Mutational analysis of a nanobody against a Sphingomonadales beta-lactamase

Target beta-lactamase: MCGHAALVASGSSDLATDYTDWGSVNGPGRRGCAQGDLFSCYSMSQLLANTASPYRNLASSIPFSRAACEGDVIYACFHLMSAVQELPEPALGTYADEYLLSFDRACRLGETRACSEVPRARLMQERAGRFGAATAMHMLVVDNGLAEGNWGGSVMYALEDARTASVVDYTVGRLADAGRMADIRQQDLPVIVRMLGNTSAARAARSEMDRRARQYAQGNSRSNSSSWPSSTSSSSRSSTYTPPPRQQTCTESYTGGGSGVNGRGSRIVRCN

Starting nanobody (numbered sequentially): EVQLVESGGGLVQAGGSLRLSCVASGINSNLNNAAWYRQPPGNERDWVATIFYIFTSYADSVKGRFTVSRDNAKNTLYLQMNSLEPEDTATYYCWDEDNKIWGQGTLVTVSS

A model of the two together, with the target as the first chain:
């Protein structure tokens, strides 16, 4: 109790640390929240999210923290943003509205650290509405991989993990715009063409195939062409990975991970 | 009663890495507002890193080398320490700001 007195001065606080029996919150908290008491909503979100609570169910906490956050209880917005980022995939897509609400409201209530995430949260909400939660999550993973310069690995992810034309089209389009089509594995190019048909991304893949075929023909006509260490075939085992020559190299991608300020979000590690 | 138990300290060579853990237990335990401090031999306790919900901050001396994180399912706070230097030698303490509780500390020794 005493440790939270200064926090209460802001008109909201994390008072869950003062509970001696989680059971004493469950009934009254549900009834109070249903009647519009924002403190009851906030208390229920803590009861359901806390790992020490026998009532723990992180997904069930979301309606309660959402209600309190909509009522300008800034600490409920912090709980909501934590919850939606800790749930398993595709949670940011499934809860894209809450993802946006939590960061946008916290930003407007004075937590300026939340403001930089608002554009990404808005994009997630737009994509989840247009393409569905799973596709929106896959596009986030692709965006993170592209930001890290993992061009070929992002196409592999789109083909092998997302497995949808919309994600493949988006990803290959991004490589085409960046002039990075050479980073696509040789075996991936025909798959892209078959999947996407007559799209601009498929045309870019065909053009890259033609370019490689012409380069191979030129090397053969010179006879004794320089040998290939071409990385385009480096993924023979990598329907899941490309083996390193000496030590394993891993790439990390984050769902909901920020603009480099925090380490929040689901971590995805792809080795080789 | 809330308790914090640190672990993961030890002897490591300069340039090496360690990951410290702080497990919180008890009713009202959580690590939404928590920090790592360190006490070098013969010196006062210095702030290292803070986590506030999803937001993190770091002392200038560790920025870019150390990462604080939390696993709420395990009620555990982590400190990933990379590129360790002899000046990082200290007893590291977990602090729960909400409950005003310290852990017992875990010793990190970085040899040159």
């Amino acid at each position: 109790m005493c440790g939270h007195a200064a926090l209460v001065a802001s008109g909201s606080s994390d008072l869950a640390t003062d509970y001696t029996d989680w059971g004493s919150v469950n009934g009254p908290g549900r009834r109070g929240c249903a009647q519009g008491d924002l403190f009851s909503c906030y208390s229920m979100s803590q009861l359901l999210a806390n790992t020490a609570s026998p009532y723990r169910n992180l997904a069930s906490s979301i309606p309660f923290s959402r209600a309190a956050c909509e009522g300008d209880v800034i600490y409920a917005c912090f709980h909501l943003m934590s919850a939606v980022q800790e749930l398993p995939e595709p949670a940011l897509g499934t809860y894209a509205d809450e993802y946006l609400l939590s960061f946008d409201r916290a930003c407007r209530l004075g937590e300026t650290r939340a403001c930089s995430e608002v554009p990404r949260a808005r994009l997630m909400q737009e994509r989840a509405g247009r393409f569905g939660a799973a596709t929106a999550m896959h596009m986030l993973v692709v965006d993170n991989g592209l930001a890290e310069g993992n061009w070929g690995g992002s196409v592999m992810y789109a083909l092998e993990d997302a497995r949808t034309a919309s994600v493949v089209d988006y990803t290959v389009g991004r490589l085409a715009d960046a002039g990075r089509m050479a980073d696509i594995r040789q075996q991936d190019l025909p798959v892209i063409v078959r999947m996407l048909g007559n799209t601009s991304a498929a045309r870019a893949a065909r053009s890259e195939m033609d370019r490689r075929a012409r380069q191979y023909a030129q090397g053969n006509s010179r006879s004794n062409s320089s040998s290939w260490p071409s990385s385009t075939s480096s993924s023979s085992r990598s329907s899941t990975y490309t083996p390193p020559p000496r030590q394993q190299t891993c790439t990390e991608s984050y769902t909901g991970g920020g603009s480099g300020v925090n380490g929040r979000g689901s971590r995805i590690v792809r080795c080789n | 009663e809330v308790q914090l138990v640190e672990s993961g300290g030890g002897l490591v060579q300069a340039g090496g890495s360690l990951r410290l853990s702080c497990v919180a237990s008890g009713i009202n335990s959580n690590l939404n507002n928590a920090a790592w401090y360190r006490q070098p031999p013969g010196n006062e306790r210095d702030w290292v890193a803070t986590i506030f919900y999803i937001f993190t901050s770091y002392a200038d001396s560790v920025k870019g080398r150390f990462t604080v994180s939390r696993d709420n399912a395990k009620n555990t706070l982590y400190l990933q320490m990379n590129s360790l230097e002899p000046e990082d030698t200290a007893t590291y303490y977990c602090w729960d700001e909400d409950n005003k509780i310290w852990g017992q500390g875990t010793l990190v020794t970085v040899s040159s």

All structures and binding outcomes described here were predicted by computation, and none was measured.

Round 1 applied S29R+Y53F+I54P to the starting nanobody, the initial parent sequence. Ser29 in CDR1 grazed target Asn50. In CDR2, Tyr53 hydrogen-bonded to target Asp14 and His79 and lay against Tyr75, Phe78 and His79, while Ile54 contacted target Met81, Ser82 and Phe103. Predicted affinity fell sharply. No reliable binding mode emerged, possibly because proline distorted CDR2 while phenylalanine removed a bonding hydroxyl.

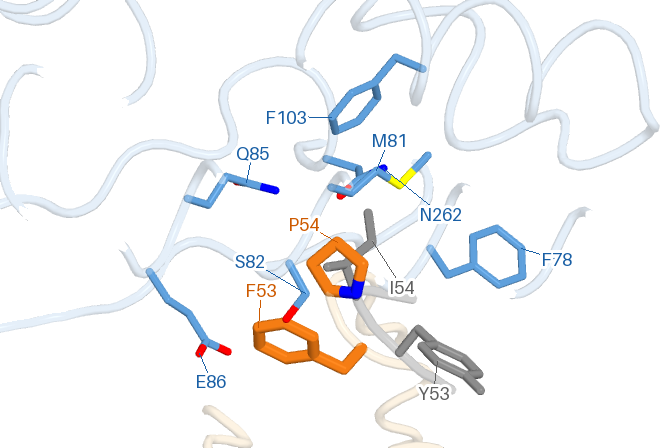
I54P and Y53F near target Phe78, Met81 and Phe103, with old side chains gray, new ones orange and target residues blue. These views use one predicted model apiece and draw its polar contacts as dashes; the text goes by what most predictions agree on, which may be fewer bonds.

Round 2 tested I27T+Y53S+D98S. Besides Tyr53, this altered Ile27 in CDR1, which touched target Thr20, and Asp98 in CDR3, which sat near the like-charged target Asp14. The mutations were expected to reduce affinity greatly. The nanobody could not be placed reliably, suggesting that any relief of repulsion was outweighed by lost packing.

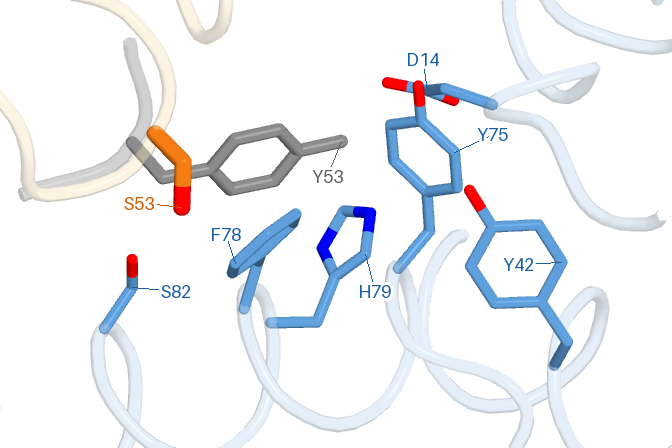
Y53S overlaid on the parent pose, near target Tyr75, Phe78 and His79.

In round 3, N32F+D98Y replaced Asp98 and the CDR1 residue Asn32, which brushed target Asp14 and His79. Predicted affinity was essentially unchanged, and the parent sequence was kept. In a shifted pose, Phe32 contacted target His79, and Tyr98 hydrogen-bonded to target Thr17 and the Asp14 backbone. The contacts did not explain why no gain followed.

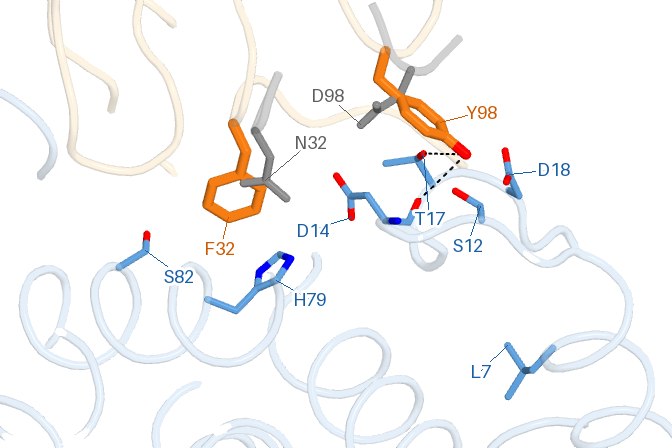
D98Y and N32F with target Asp14, Thr17 and His79.

Round 4 introduced Y53F+I54Q+T56V in CDR2, changing Tyr53, Ile54 and Thr56, which lightly touched target Asn262. Predicted affinity decreased. The pose moved, and Phe53 kept the ring contacts but lost the hydrogen bonds. Gln54 touched target Met81 and Val261 and bonded to Gln85, but left Phe103. The missing hydroxyl or the added polarity at a largely hydrophobic site could have been responsible.

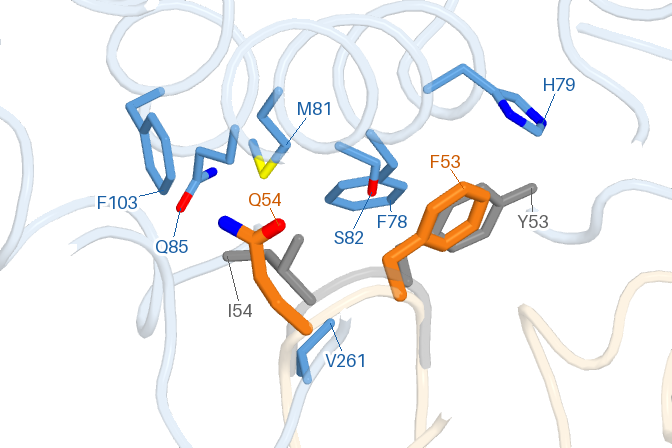
I54Q and Y53F with target His79, Met81, Gln85 and Val261.

Round 5 combined F52Y+I54G+D98G, altering Ile54, Asp98 and the CDR2 residue Phe52, which rested against target Tyr75 and Phe78. This set was predicted to destabilize the complex severely. No dependable pose was found. Glycine probably left the Ile54 site unfilled, and the added hydroxyl may have suited the aromatic patch poorly.

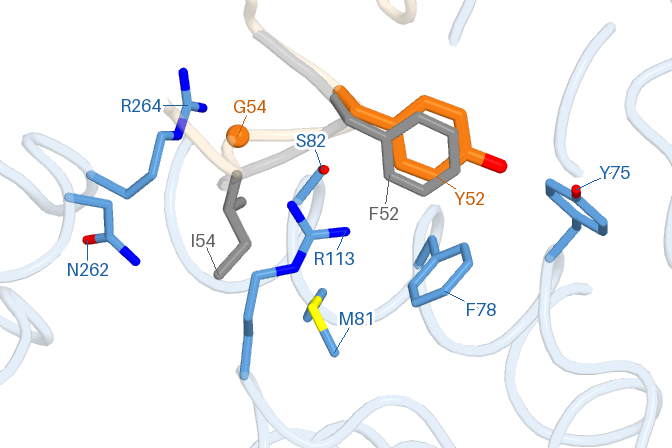
I54G and F52Y overlaid on the parent pose, near target Tyr75, Phe78 and Met81.

Round 6 tested N30M+S57D+N99R. Asn30 in CDR1 skimmed target Asp14 and Asn50, whereas Ser57 in CDR2 and Asn99 in CDR3 made no lasting contact. Predicted affinity rose, and the variant became the parent sequence. In a shifted pose, Met30 lay against target Asn50, while Asp57 and Arg99 had no steady partners. Methionine's longer side chain may have improved packing, although its effect was not isolated.

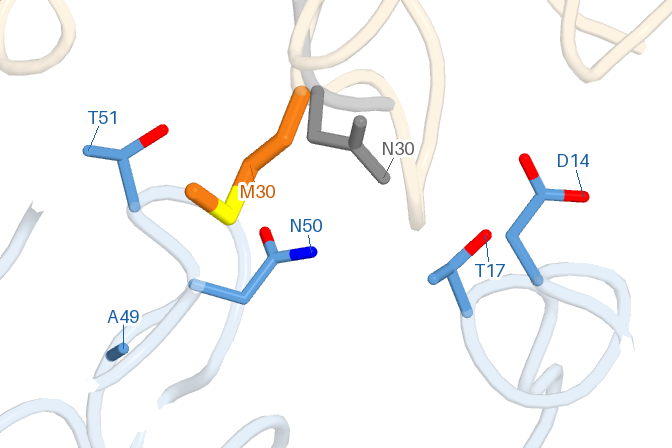
N30M with target Ala49, Asn50 and Thr51.

In round 7, N32Y+I54G replaced Asn32, marginally touching target His79, and Ile54, now against target Met81, Ser82, Gln85 and Phe103. A large decrease in predicted affinity followed. Gly54 scarcely reached those residues. The altered pose brought Tyr32 against target His79 and gave framework Arg70 a salt bridge to target Glu86, which apparently could not replace the lost hydrophobic packing.

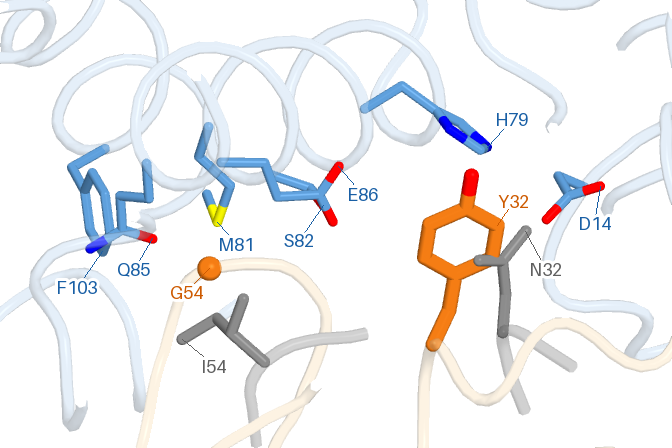
I54G and N32Y with target His79, Met81 and Phe103.

Round 8 applied I54L+F55Q to Ile54 and its CDR2 neighbor Phe55, whose ring contacted target Phe78, Met81, Phe103, Glu111, Arg113 and Ala114. Predicted affinity fell steeply. Leu54 moved toward target Leu92 and Tyr99, Gln55 hydrogen-bonded to target Ser116, and Tyr53 left target Tyr75 and His79. Loss of an aromatic anchor, perhaps aided by leucine's different branching, probably let the loop slide.

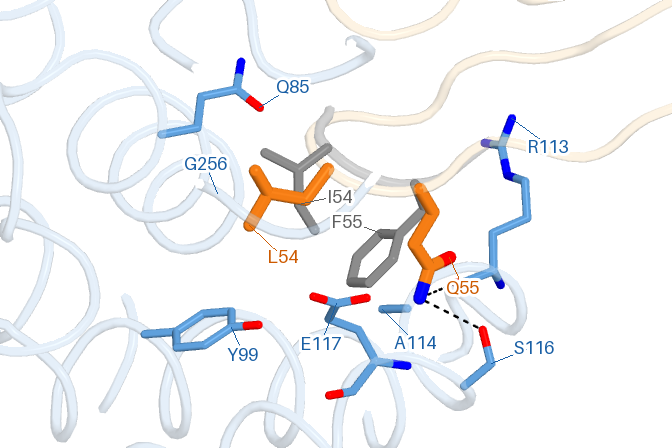
I54L and F55Q near target Tyr99, Arg113 and Ser116, with the parent overlaid on the new pose.

Round 9 introduced N32H+F52M+D98H at nanobody positions facing target His79, the Tyr75 and Phe78 pair, and Asp14, respectively. The combination was expected to reduce affinity substantially. No binding mode could be assigned with confidence. Since positions 32 and 98 had accepted rings in round 3, losing the Phe52 ring was the likelier cause.

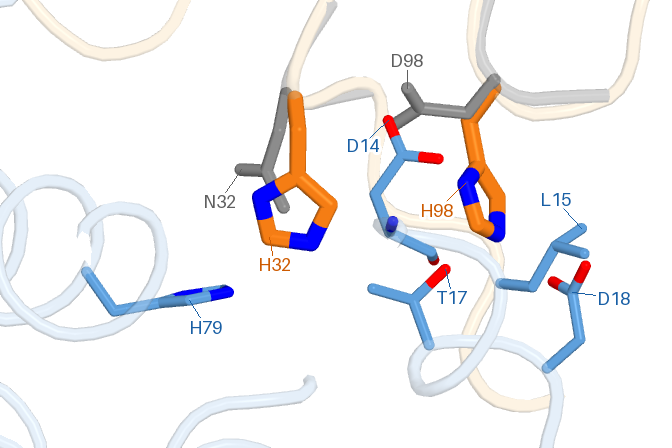
D98H and N32H overlaid on the parent pose, near target Asp14, Thr17 and His79.

In round 10, M30Q+F55D+R99G replaced Met30, which touched target Asn50, the extensively engaged Phe55, and the unengaged Arg99. Strong destabilization of the complex was predicted, and the pose was uncertain. Aspartate at 55 would remove hydrophobic surface and put a negative charge near target Glu111, a plausible double penalty.

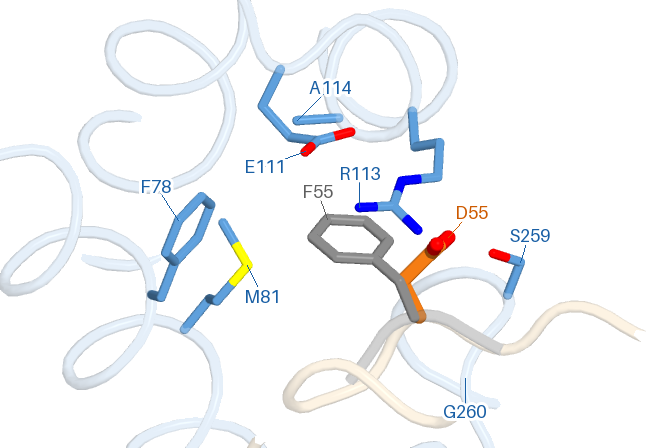
F55D overlaid on the parent pose, near target Phe78, Glu111 and Arg113.

Round 11 tested S29D+F52M. Ser29 had no persistent contact, while Phe52 met target Tyr75 and Phe78. Predicted affinity decreased greatly, and no credible pose remained. Together with round 9, this suggested that flexible methionine could not replace a flat ring here, although a cost from Asp29 was not excluded.

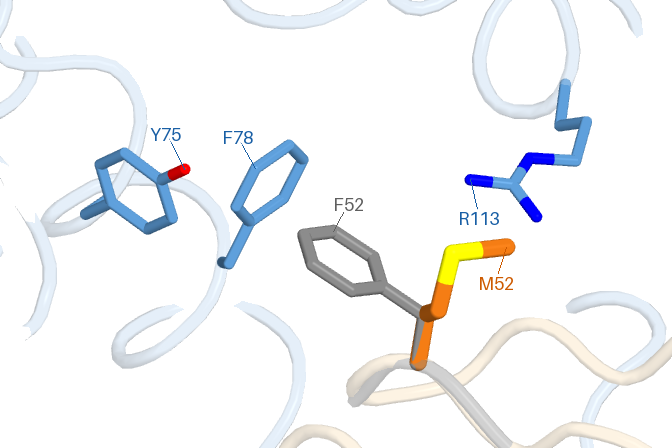
F52M overlaid on the parent pose, near target Tyr75, Phe78 and Arg113.

Round 12 added positive charge through N28R+N33K+D98K. In CDR1, Asn28 hydrogen-bonded to target Asn50 and Asn33 had no stable partner, while Asp98 remained near target Asp14. Predicted affinity fell far below that of the parent sequence. The contacts could not be resolved, but three long cationic side chains may have been hard to accommodate, despite possible attraction to Asp14.

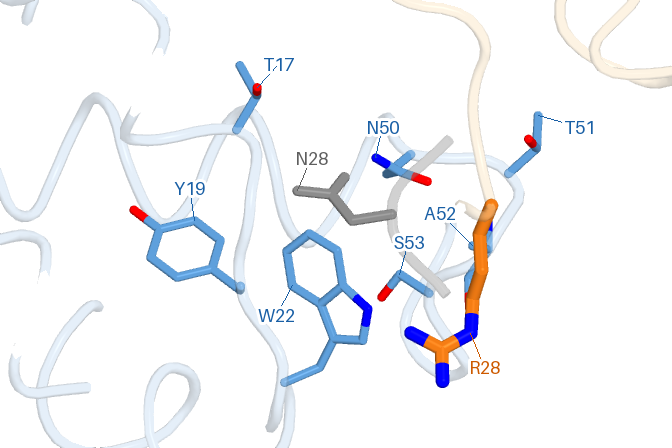
N28R overlaid on the parent pose, near target Thr17, Trp22 and Asn50.

In round 13, I54G+D98G removed the side chains facing the target's Met81 and Phe103 patch and its Asp14. The pair was predicted to destabilize the complex markedly. The nanobody shifted, Gly54 made only glancing contacts, Gly98 made no steady ones, and Phe55 separated from target Phe78. A side chain at 54 may therefore also help position its neighbor.

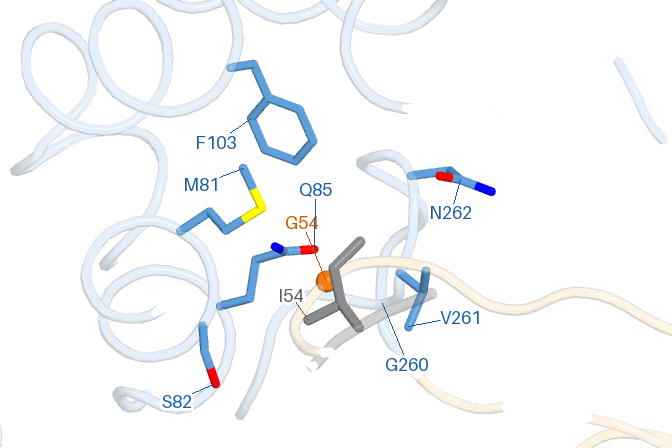
I54G with target Met81, Gln85 and Val261.

Round 14 applied I54V+Y58R in CDR2. Ile54 contacted target Met81, Ser82, Gln85 and Phe103, and Tyr58 had no consistent partner. Predicted affinity increased, and both mutations entered the parent sequence. Val54 kept the same partners, Arg58 remained unengaged, and Asp98 gained a hydrogen bond to target Ser13. The smaller beta-branched side chain may have fitted more comfortably, but Arg58 could also have contributed.

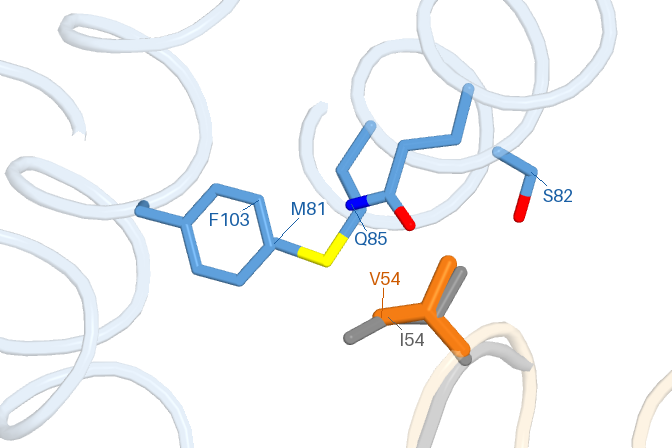
I54V near target Met81, Ser82, Gln85 and Phe103, with the previous parent overlaid on the new pose.

Round 15 tested F52Y+Y53T. Phe52 now touched target Phe78, and Tyr53 hydrogen-bonded to target Ser13 while lying against Tyr75, Phe78 and His79. Predicted affinity fell heavily, with no well-defined pose. Threonine was probably too short to span the Tyr53 site, and Tyr52 may have added to the cost.

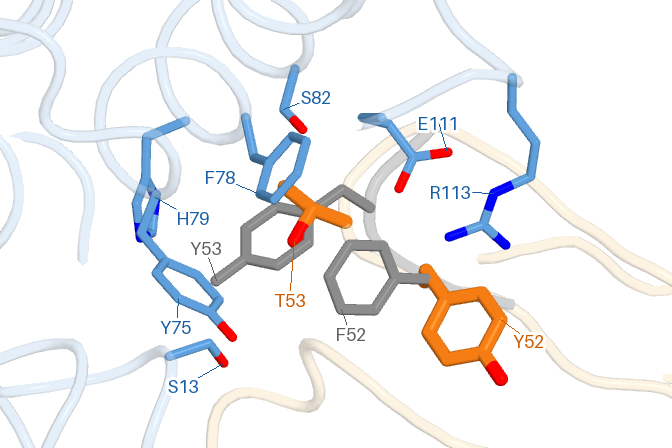
Y53T and F52Y overlaid on the parent pose, near target Ser13, Phe78 and His79.

In round 16, M30N+F52R+V54G changed the residues contacting target Asn50, Phe78 and the Met81 patch, respectively. These mutations were expected to reduce affinity severely. No trustworthy placement was obtained, plausibly because two hydrophobic CDR2 contacts were lost and a charge was introduced beside them.

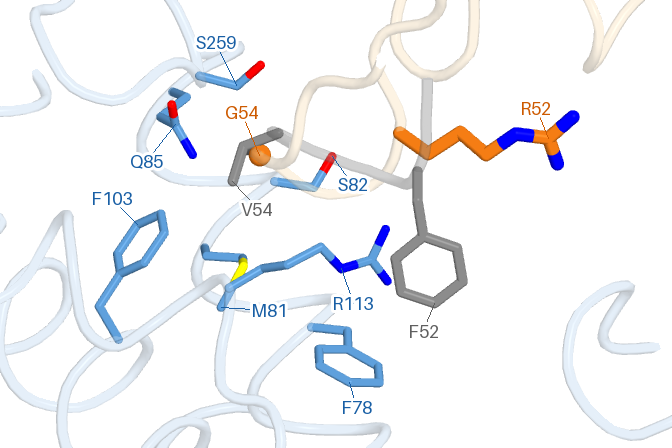
V54G and F52R with target Phe78, Met81 and Arg113.

Round 17 combined N28E+F52L+F55Q. Asn28 bonded to the target Ala16 backbone and touched Thr17, while both phenylalanines met target Phe78. Predicted affinity decreased sharply, and the binding mode was left undetermined. Removing both rings probably dismantled the aromatic cluster, though the effect of Glu28 could not be separated.

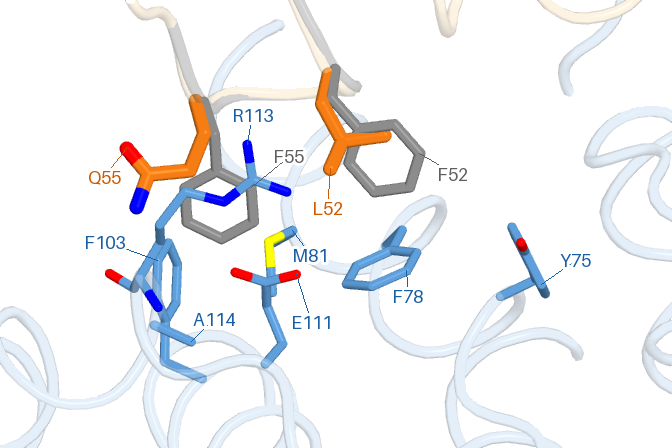
F55Q and F52L overlaid on the parent pose, near target Phe78, Met81 and Phe103.

The best design came from round 14 and carried N30M+I54V+S57D+Y58R+N99R. Its predicted affinity was far above that of the starting nanobody, and its interface was modelled with moderate confidence.

Final sequence: EVQLVESGGGLVQAGGSLRLSCVASGINSMLNNAAWYRQPPGNERDWVATIFYVFTDRADSVKGRFTVSRDNAKNTLYLQMNSLEPEDTATYYCWDEDRKIWGQGTLVTVSS

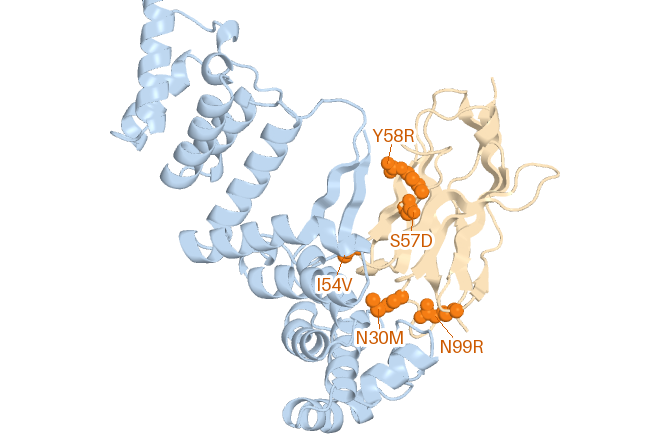
The final complex, with the target pale blue, the nanobody pale orange and mutated side chains as orange spheres.

Overall, the predictions favored a hydrophobic CDR2 set against the target helix bearing Phe78 and Met81. They preferred Phe52 and Phe55 around target Phe78, Tyr53 for both ring packing and hydrogen bonding, and a compact beta-branched residue, valine or isoleucine, at 54. Around this core in the final model, nanobody Met30 touched target Asn50 and Arg99 formed a salt bridge with target Asp14. Nanobody Asn28, Asn72, Asn75 and Asp98 hydrogen-bonded to target Ala16, Glu86, Thr51 and Ser13, respectively.

The predictions disfavored variants that replaced any of the aromatics at 52, 53 and 55, put glycine, proline, glutamine or leucine at 54, or made positions 28, 33 and 98 cationic together. Because every round combined mutations, these preferences for individual positions remained inferences.